Researcher: The target is a DUF6415 family natural product biosynthesis protein from Streptomyces.

Target sequence: MSDTREMASGTAPLDLATMREAVDRLLDPDAVPDALPPVREELVTLTLQIRGHLQLILSELEQSIGRLQPGSVCRYTLRQCLWEAHSRLEAQPSSRYGGEVGHARRLARVLRALCEHYEQMAQPPS

Starting nanobody, numbered sequentially rather than by an antibody scheme: QVQLVESGGGLVQAGGSLRLSCAASGSISRIYLMGWYRQAPGKQRDFLAVILSSGSPYYADSVKGRFTISRDNAKNTAYLQMNSLKVEDTAVYYCAAVDSRSRNEDYWGQGTQVTVSS

Backbone model:
């Protein structure tokens, strides 16, 4: 208890709004032409941002998953989502622009799902 | 109380298709997850698919490409489209749901029988 808590336990919750903005840049189905896939340089930057978000949220959820009851639908679903996130982070996309767009969108989809899990787990159980 | 009602089960020939529905009713403030499991006689209950409120689906490897889960959040209803059915898909299919306030407490339907004949 006397050691400095990792990330000071009172550290602010993850900024899901910022994470969801990055996701929406790639996945928003209501996008007008301005929301077309980013040009390559912007795509690289956005992909790095999403990977950083994934690293943060994975760390939080992996520490929290043990609070869910073994065998519950929620715990099983979170474990599948964590597994997919690790798989997507390790994947090597085609170097073509379309392959890089697909990779970024797969990362964004799993980040969107993890944001939903995090939001639910940040509330105390009722 | 929360109740889940499955429908759409029945007898089908191998290679055929079925669409299962699961409607949630009762005192549900918000359904977080909906999913499908199945249990063949003498076997443990197996995960098939789950879908988050955002529409993000997850599938067991055994059914990827053949089964598609979807949901209608306004109706608190999930659907499982099952194509290219095989005899080994014969089982009782159960709907599961998680309320956002009780994420450690699962709600289950009574199950619907799916029988695939050769």
């Amino acid at each position: 208890m006397s050691d400095t808590r990792e990330m000071a336990s009172g550290t602010a919750p993850l900024d899901l709004a910022t994470m969801r903005e990055a996701v929406d840049r790639l996945l928003d189905p209501d996008a007008v032409p301005d929301a077309l896939p980013p040009v390559r340089e912007e795509l690289v930057t956005l992909t790095l941002q999403i990977r950083g978000h994934l690293q943060l949220i994975l760390s939080e959820l992996e520490q929290s998953i043990g609070r869910l009851q073994p065998g519950s639908v929620c715990r099983y679903t979170l474990r599948q989502c964590l597994w997919e996130a690790h798989s997507r982070l390790e994947a090597q996309p085609s170097s073509r622009y379309g392959g890089e767009v697909g990779h970024a969108r797969r990362l964004a989809r799993v980040l969107r799902a993890l944001c939903e899990h995090y939001e639910q787990m940040a509330q105390p159980p009722s | 109380q929360v109740q889940l009602v499955e429908s759409g089960g029945g007898l089908v020939q191998a290679g055929g298709s079925l669409r299962l529905s699961c409607a949630a009713s009762g005192s549900i403030s918000r359904i977080y997850l909906m999913g499908w499991y199945r249990q063949a006689p003498g076997k443990q209950r197996d995960f098939l698919a789950v879908i988050l409120s955002s529409g993000s689906p997850y599938y067991a490897d055994s059914v990827k490409g053949r089964f598609t889960i979807s949901r209608d959040n306004a109706k608190n209803t999930a659907y499982l489209q099952m194509n290219s059915l095989k005899v080994e898909d014969t089982a009782v299919y159960y709907c599961a749901a998680v309320d956002s306030r009780s994420r450690n407490e699962d709600y289950w339907g009574q199950g619907t029988q799916v029988t695939v004949s050769s």

Modeller: Every structure and every effect on binding discussed here is a computed prediction, not a measurement.

Researcher: The first round is V50P, in the nanobody's CDR2, where Val50 rests against the target's Thr77. What does proline do?

Modeller: It ranks lower, so the starting design remains the parent. Pro50 still touches Thr77, and the binder's Arg103 gains a hydrogen bond to the target's Gln120 backbone, so the contacts don't explain the drop. Proline lacks a backbone NH and may unsettle the strand it sits in.

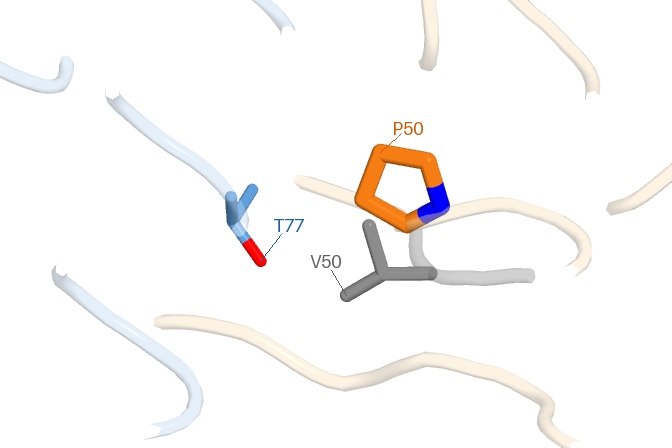
V50P beside the target's Thr77, with the old side chain in gray, the new one in orange and the target in blue. Throughout, dashed lines are the polar contacts of just the one model drawn; the text goes by what most predictions agree on, which may be fewer bonds.

Researcher: In CDR1, Tyr32 lies against the target's Glu116, His117 and Gln120, and hydrogen-bonds to both the backbone and side chain of His117. How does Y32N fare?

Modeller: It comes out far behind in the prediction and is dropped. The variant cannot be placed reliably on the target, so there are no new contacts to read. Asparagine is probably too small to cover this stretch of helix as the ring does.

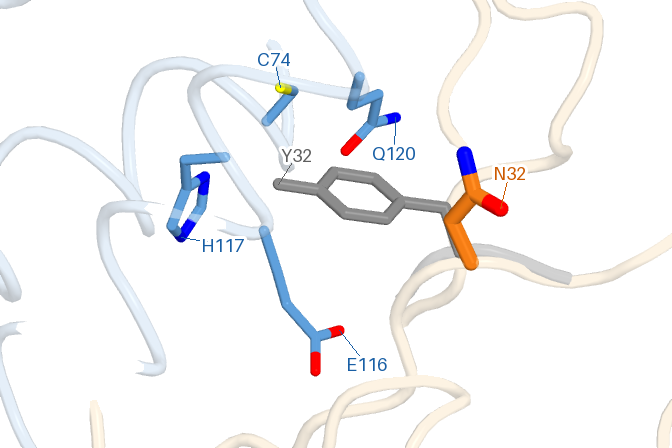
Y32N with the target's Cys74, Glu116, His117 and Gln120.

Researcher: What about N104Y? Asn104, in CDR3, touches the target's Leu68 and Gln69 and makes a hydrogen bond to the Gln69 backbone.

Modeller: The predicted effect is negative, and the parent stays. Tyr104 keeps only the contact with Leu68. The binder's Tyr58 picks up the target's Thr77, but in CDR3, Arg103 loses its bond to the target's Gln123 backbone and Asp106 loses touch with Ser72. The bulky ring seems to fit this target loop poorly and to displace its own neighbours.

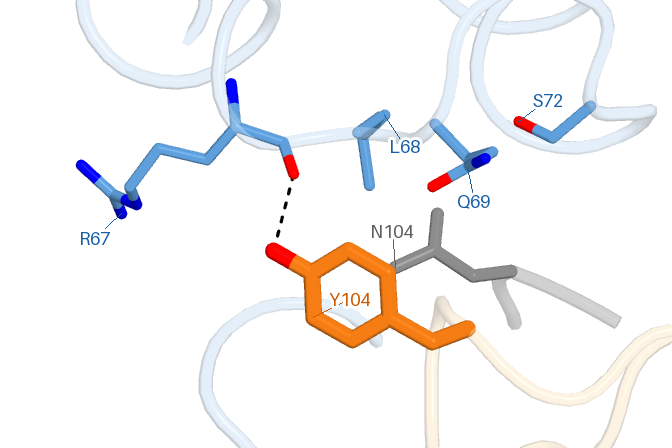
N104Y with the target's Arg67, Leu68, Gln69 and Ser72.

Researcher: And N104D, replacing that same asparagine beside Leu68 and Gln69?

Modeller: That ranks higher and becomes the parent. Asp104 preserves the packing and the hydrogen bond to the Gln69 backbone, while the binder's Ser102 now reaches the target's Ser126. Aspartate has nearly the shape of asparagine, and its negative charge may suit the nearby target Arg67, although no salt bridge is modelled.

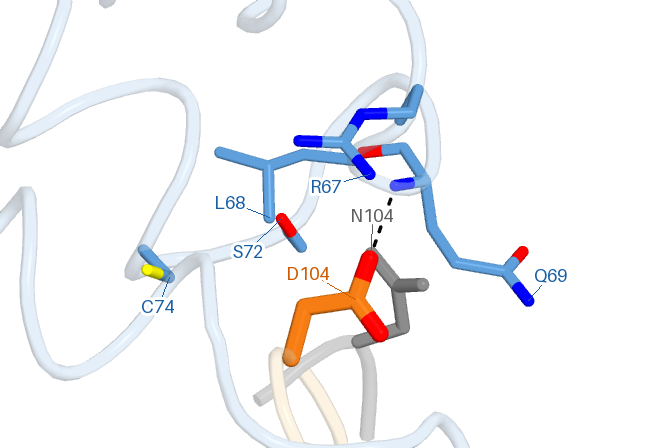
N104D with the target's Arg67, Leu68, Gln69, Ser72 and Cys74.

Researcher: Ser54 in CDR2 hydrogen-bonds to the target's Glu116 through both its backbone and its hydroxyl. What happens with S54P?

Modeller: It is predicted to weaken binding and is not kept. Pro54 touches Glu116 without bonding to it, and the neighbouring Ser53 loses its own hydrogen bonds to that glutamate. The contact between the binder's Ser102 and Ser126 also goes. This turn likely holds the carboxylate with backbone NH groups, and proline removes one while constraining the loop.

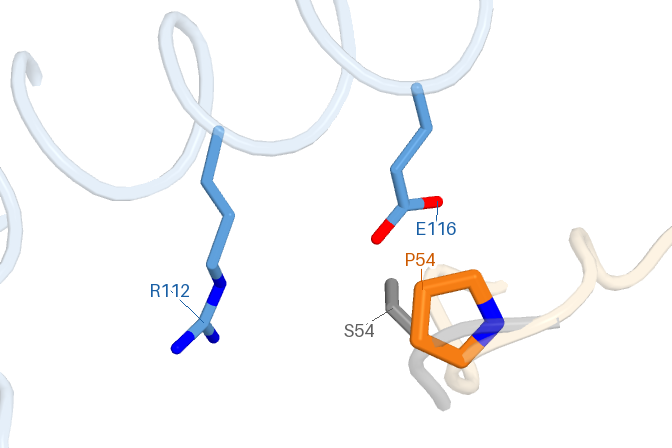
S54P with the target's Arg112 and Glu116.

Researcher: Y32N comes up again, now on the parent carrying Asp104. Here Tyr32 still covers the target's Glu116, His117 and Gln120 and bonds to His117. What is the result?

Modeller: It ranks far lower, leaving the parent unchanged. Again no dependable binding arrangement emerges, which suggests that Asp104 cannot make up for the missing ring.

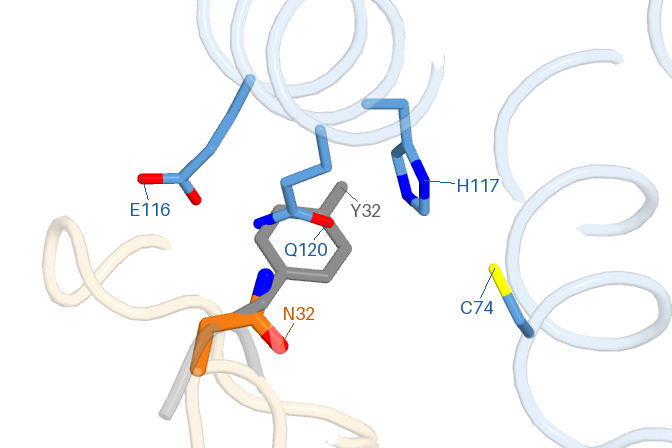
Y32N in the Asp104 parent, with the target's Cys74, Glu116, His117 and Gln120.

Researcher: Then Y32G, at the same tyrosine against the same target helix?

Modeller: The predicted effect is strongly negative, so Tyr32 stays. The placement is too uncertain to assign contacts. Glycine removes the whole packing surface of the side chain and may also loosen CDR1.

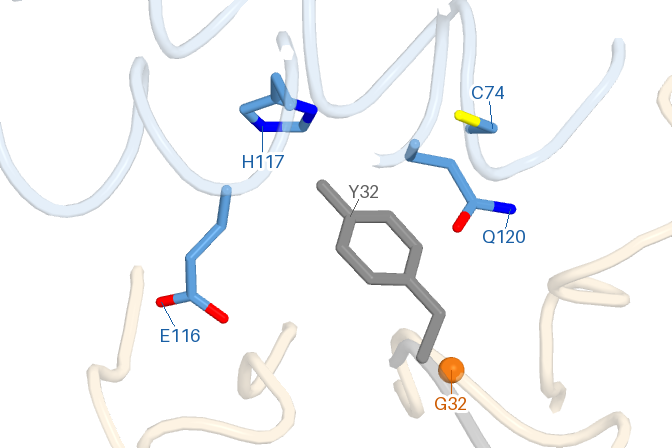
Y32G, laid onto the parent's pose, with the target's Cys74, Glu116, His117 and Gln120.

Researcher: And Y32H, with histidine taking the tyrosine's place at Glu116, His117 and Gln120?

Modeller: Histidine comes out ahead in the prediction and is carried forward. It sits against the same target residues, though without the hydrogen bond to His117, so that bond appears dispensable. Taken with asparagine and glycine, this points to a flat aromatic ring as the important feature. The contacts don't show why histidine beats tyrosine; perhaps a smaller ring fits this polar patch more easily.

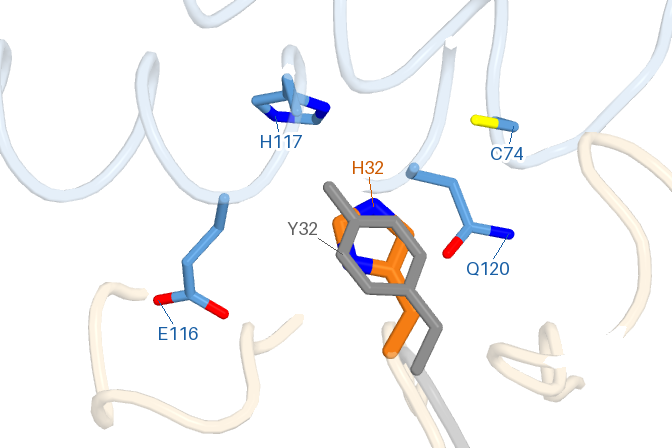
Y32H with the target's Cys74, Glu116, His117 and Gln120.

Researcher: Asp99 in CDR3 uses its backbone to hydrogen-bond to the target's Gln120. What does D99L do?

Modeller: It ranks about level with the parent, which keeps its aspartate. Leu99 makes the same backbone bond. Since the main chain supplies the contact, exchanging a charged side chain for a hydrophobic one probably matters little to the target.

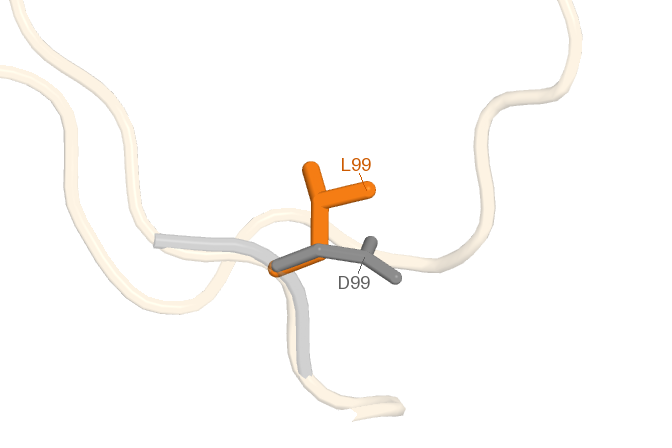
D99L, with no target residue close enough to be drawn.

Researcher: Back in CDR2, Ser56 only grazes the target's Arg109, Arg112 and Ala113. How about S56N?

Modeller: This substitution is predicted to strengthen binding, and it joins the parent. Asn56 hydrogen-bonds to the Arg109 backbone and to Arg112, and settles against Ala113. The binder's His32 also gains a bond to the target's Glu116. The longer amide, able both to donate and to accept hydrogen bonds, seems to span a gap that serine leaves open.

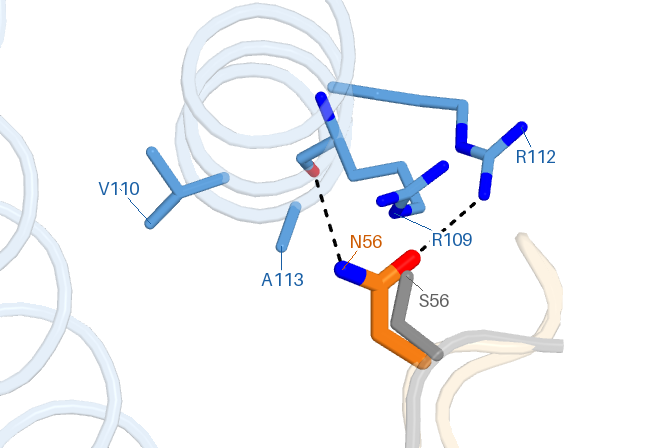
S56N with the target's Arg109, Val110, Arg112 and Ala113.

Researcher: In this parent, Asp104 touches the target's Leu68 and Gln69 and hydrogen-bonds to the Gln69 backbone and to Ser126. What follows from D104G?

Modeller: The design falls far behind in the prediction, so Asp104 is retained. Gly104 gives up those contacts and merely brushes the target's Ser72 and Cys74. Next door, Arg103 loses its bonds to the target's Met121 and Gln123 backbones, along with its packing against Gln123. A short polar side chain at 104 probably anchors this part of CDR3 in a way that neither glycine nor tyrosine can.

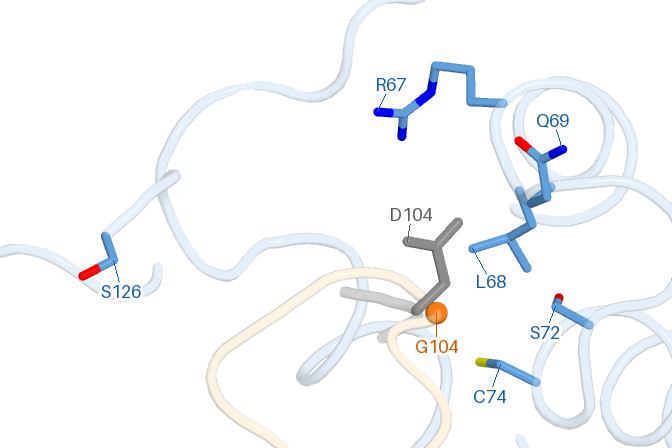
D104G with the target's Arg67, Leu68, Gln69, Ser72, Cys74 and Ser126.

Researcher: The binder's Arg103 lies among the target's Leu68, Met121, Gln123 and Pro125, close to the like charge of Arg67. Its side chain bonds to the Met121 and Gln123 backbones, and its main chain to Gln120 and Pro124. How does R103Y compare?

Modeller: It ranks lower and is set aside. Tyr103 makes broad contact, with Leu68, Gln120, Met121, Gln123, Pro124 and Pro125, but forms none of those hydrogen bonds. The binder's Asp104 gains a bond to the Ser126 backbone while letting go of Leu68 and Gln69. Arginine's ability to donate bonds to backbone carbonyls apparently outweighs any repulsion from Arg67.

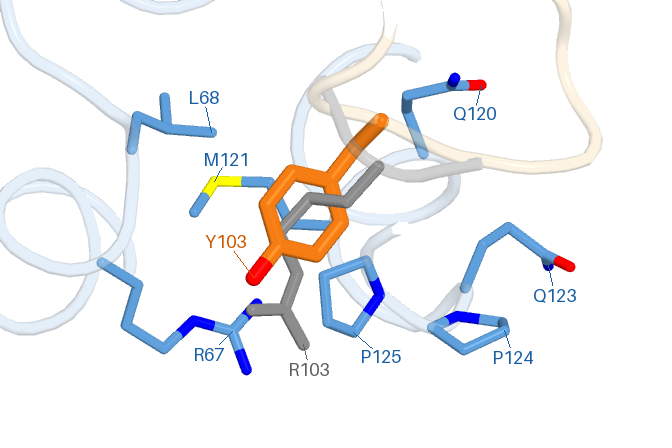
R103Y with the target's Arg67, Leu68, Gln120, Met121, Gln123, Pro124 and Pro125.

Researcher: Ser54 in CDR2 now touches the target's Arg112, besides bonding to Glu116 through its backbone and hydroxyl. What does S54V give?

Modeller: A positive predicted effect, making this the new parent. Val54 loses the hydroxyl bond but keeps the backbone bond to Glu116, stays against Arg112 and adds a backbone bond to that arginine. Set beside proline, this suggests that the backbone NH matters more than the hydroxyl. A compact hydrophobic group may also sit well along the aliphatic stem of Arg112.

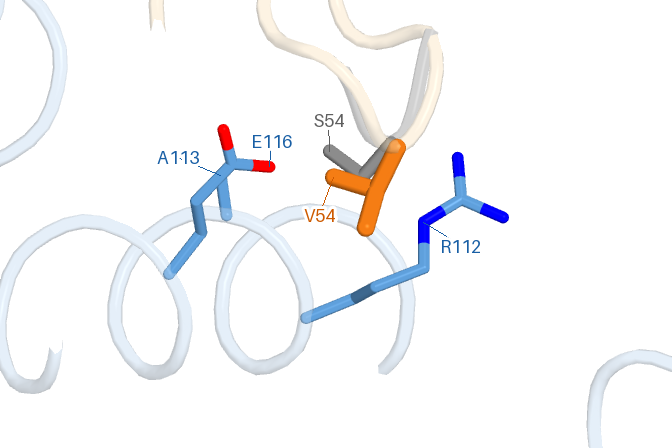
S54V with the target's Arg112, Ala113 and Glu116.

Researcher: What about D99N, at the CDR3 aspartate whose backbone bonds to the target's Gln120?

Modeller: The prediction is essentially unchanged, and the parent stands. Asn99 keeps that bond. The target's Ser126 gains a contact with the binder's Ser102 and loses its hydrogen bond with Asp104. As with leucine, the side chain at 99 seems to have little influence.

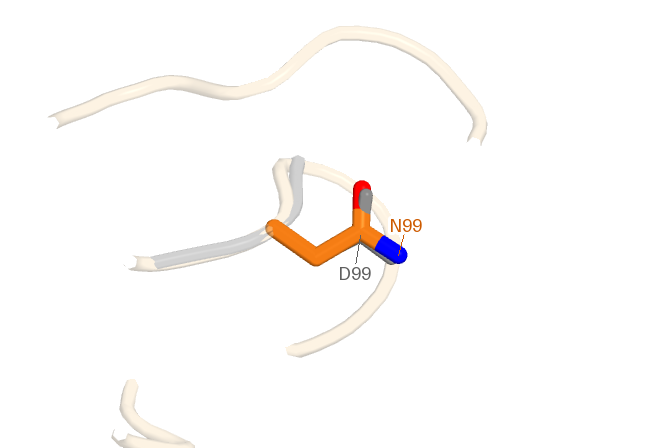
D99N, with no target residue near enough to be shown.

Researcher: The binder's Val54 leans on Arg112 and bonds through its backbone to Arg112 and Glu116. How does V54F turn out?

Modeller: It is predicted to weaken binding greatly, so valine stays. Phe54 touches both target residues and retains the backbone bond to Glu116, but loses the one to Arg112. That alone hardly explains so large a drop, since serine lacks it too. The ring may be too big for the turn to sit properly against the helix.

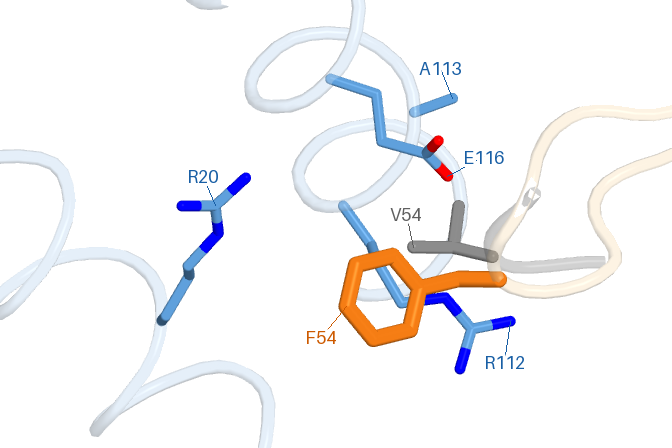
V54F with the target's Arg20, Arg112, Ala113 and Glu116.

Researcher: Which design is best overall?

Modeller: The one carrying Y32H, S54V, S56N and N104D. It ranks far higher than the starting nanobody, and its interface is predicted with confidence.

Final sequence: QVQLVESGGGLVQAGGSLRLSCAASGSISRIHLMGWYRQAPGKQRDFLAVILSVGNPYYADSVKGRFTISRDNAKNTAYLQMNSLKVEDTAVYYCAAVDSRSRDEDYWGQGTQVTVSS

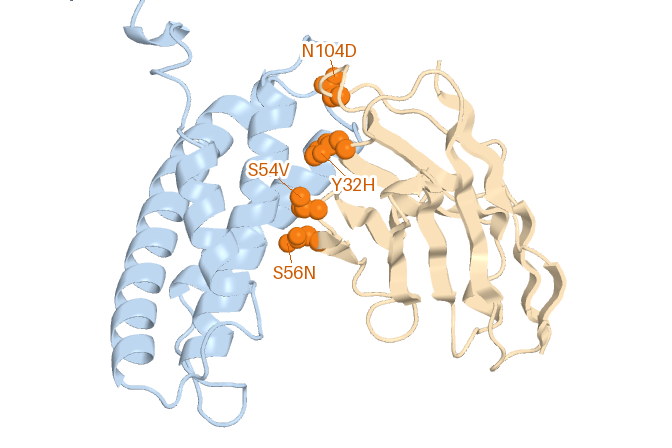
The whole final complex, with the target in pale blue, the binder in pale orange and the side chains that differ from the start as orange spheres.

Researcher: So what does this target want from a binder?

Modeller: Along the target helix from Arg109 to Met121, the predictions favor an aromatic ring at binder position 32, with histidine the best of those tried. They also favor a CDR2 turn that offers hydrogen bonds to the target's Glu116 from Ser53 and the backbone of 54. A compact side chain such as valine suits 54, and asparagine at 56 reaches the target's Arg109 and Arg112.

In CDR3, they favor arginine at 103 to bond with the backbone near the target's C-terminus, and aspartate at 104 to hold the target's loop at Leu68 and Gln69. Position 99 contributes through its backbone and tolerates both replacements tried. The binder's Leu33, Tyr37, Phe47, Val50, Tyr58, Val98, Asp106 and Trp108 cover the target helix from Val73 to Cys81, though of these only position 50 is varied.

The choices to avoid, according to the predictions, are proline at 50 or 54, a bulky ring at 54 or 104, tyrosine in place of Arg103, glycine at 104, and a small residue without a ring at 32.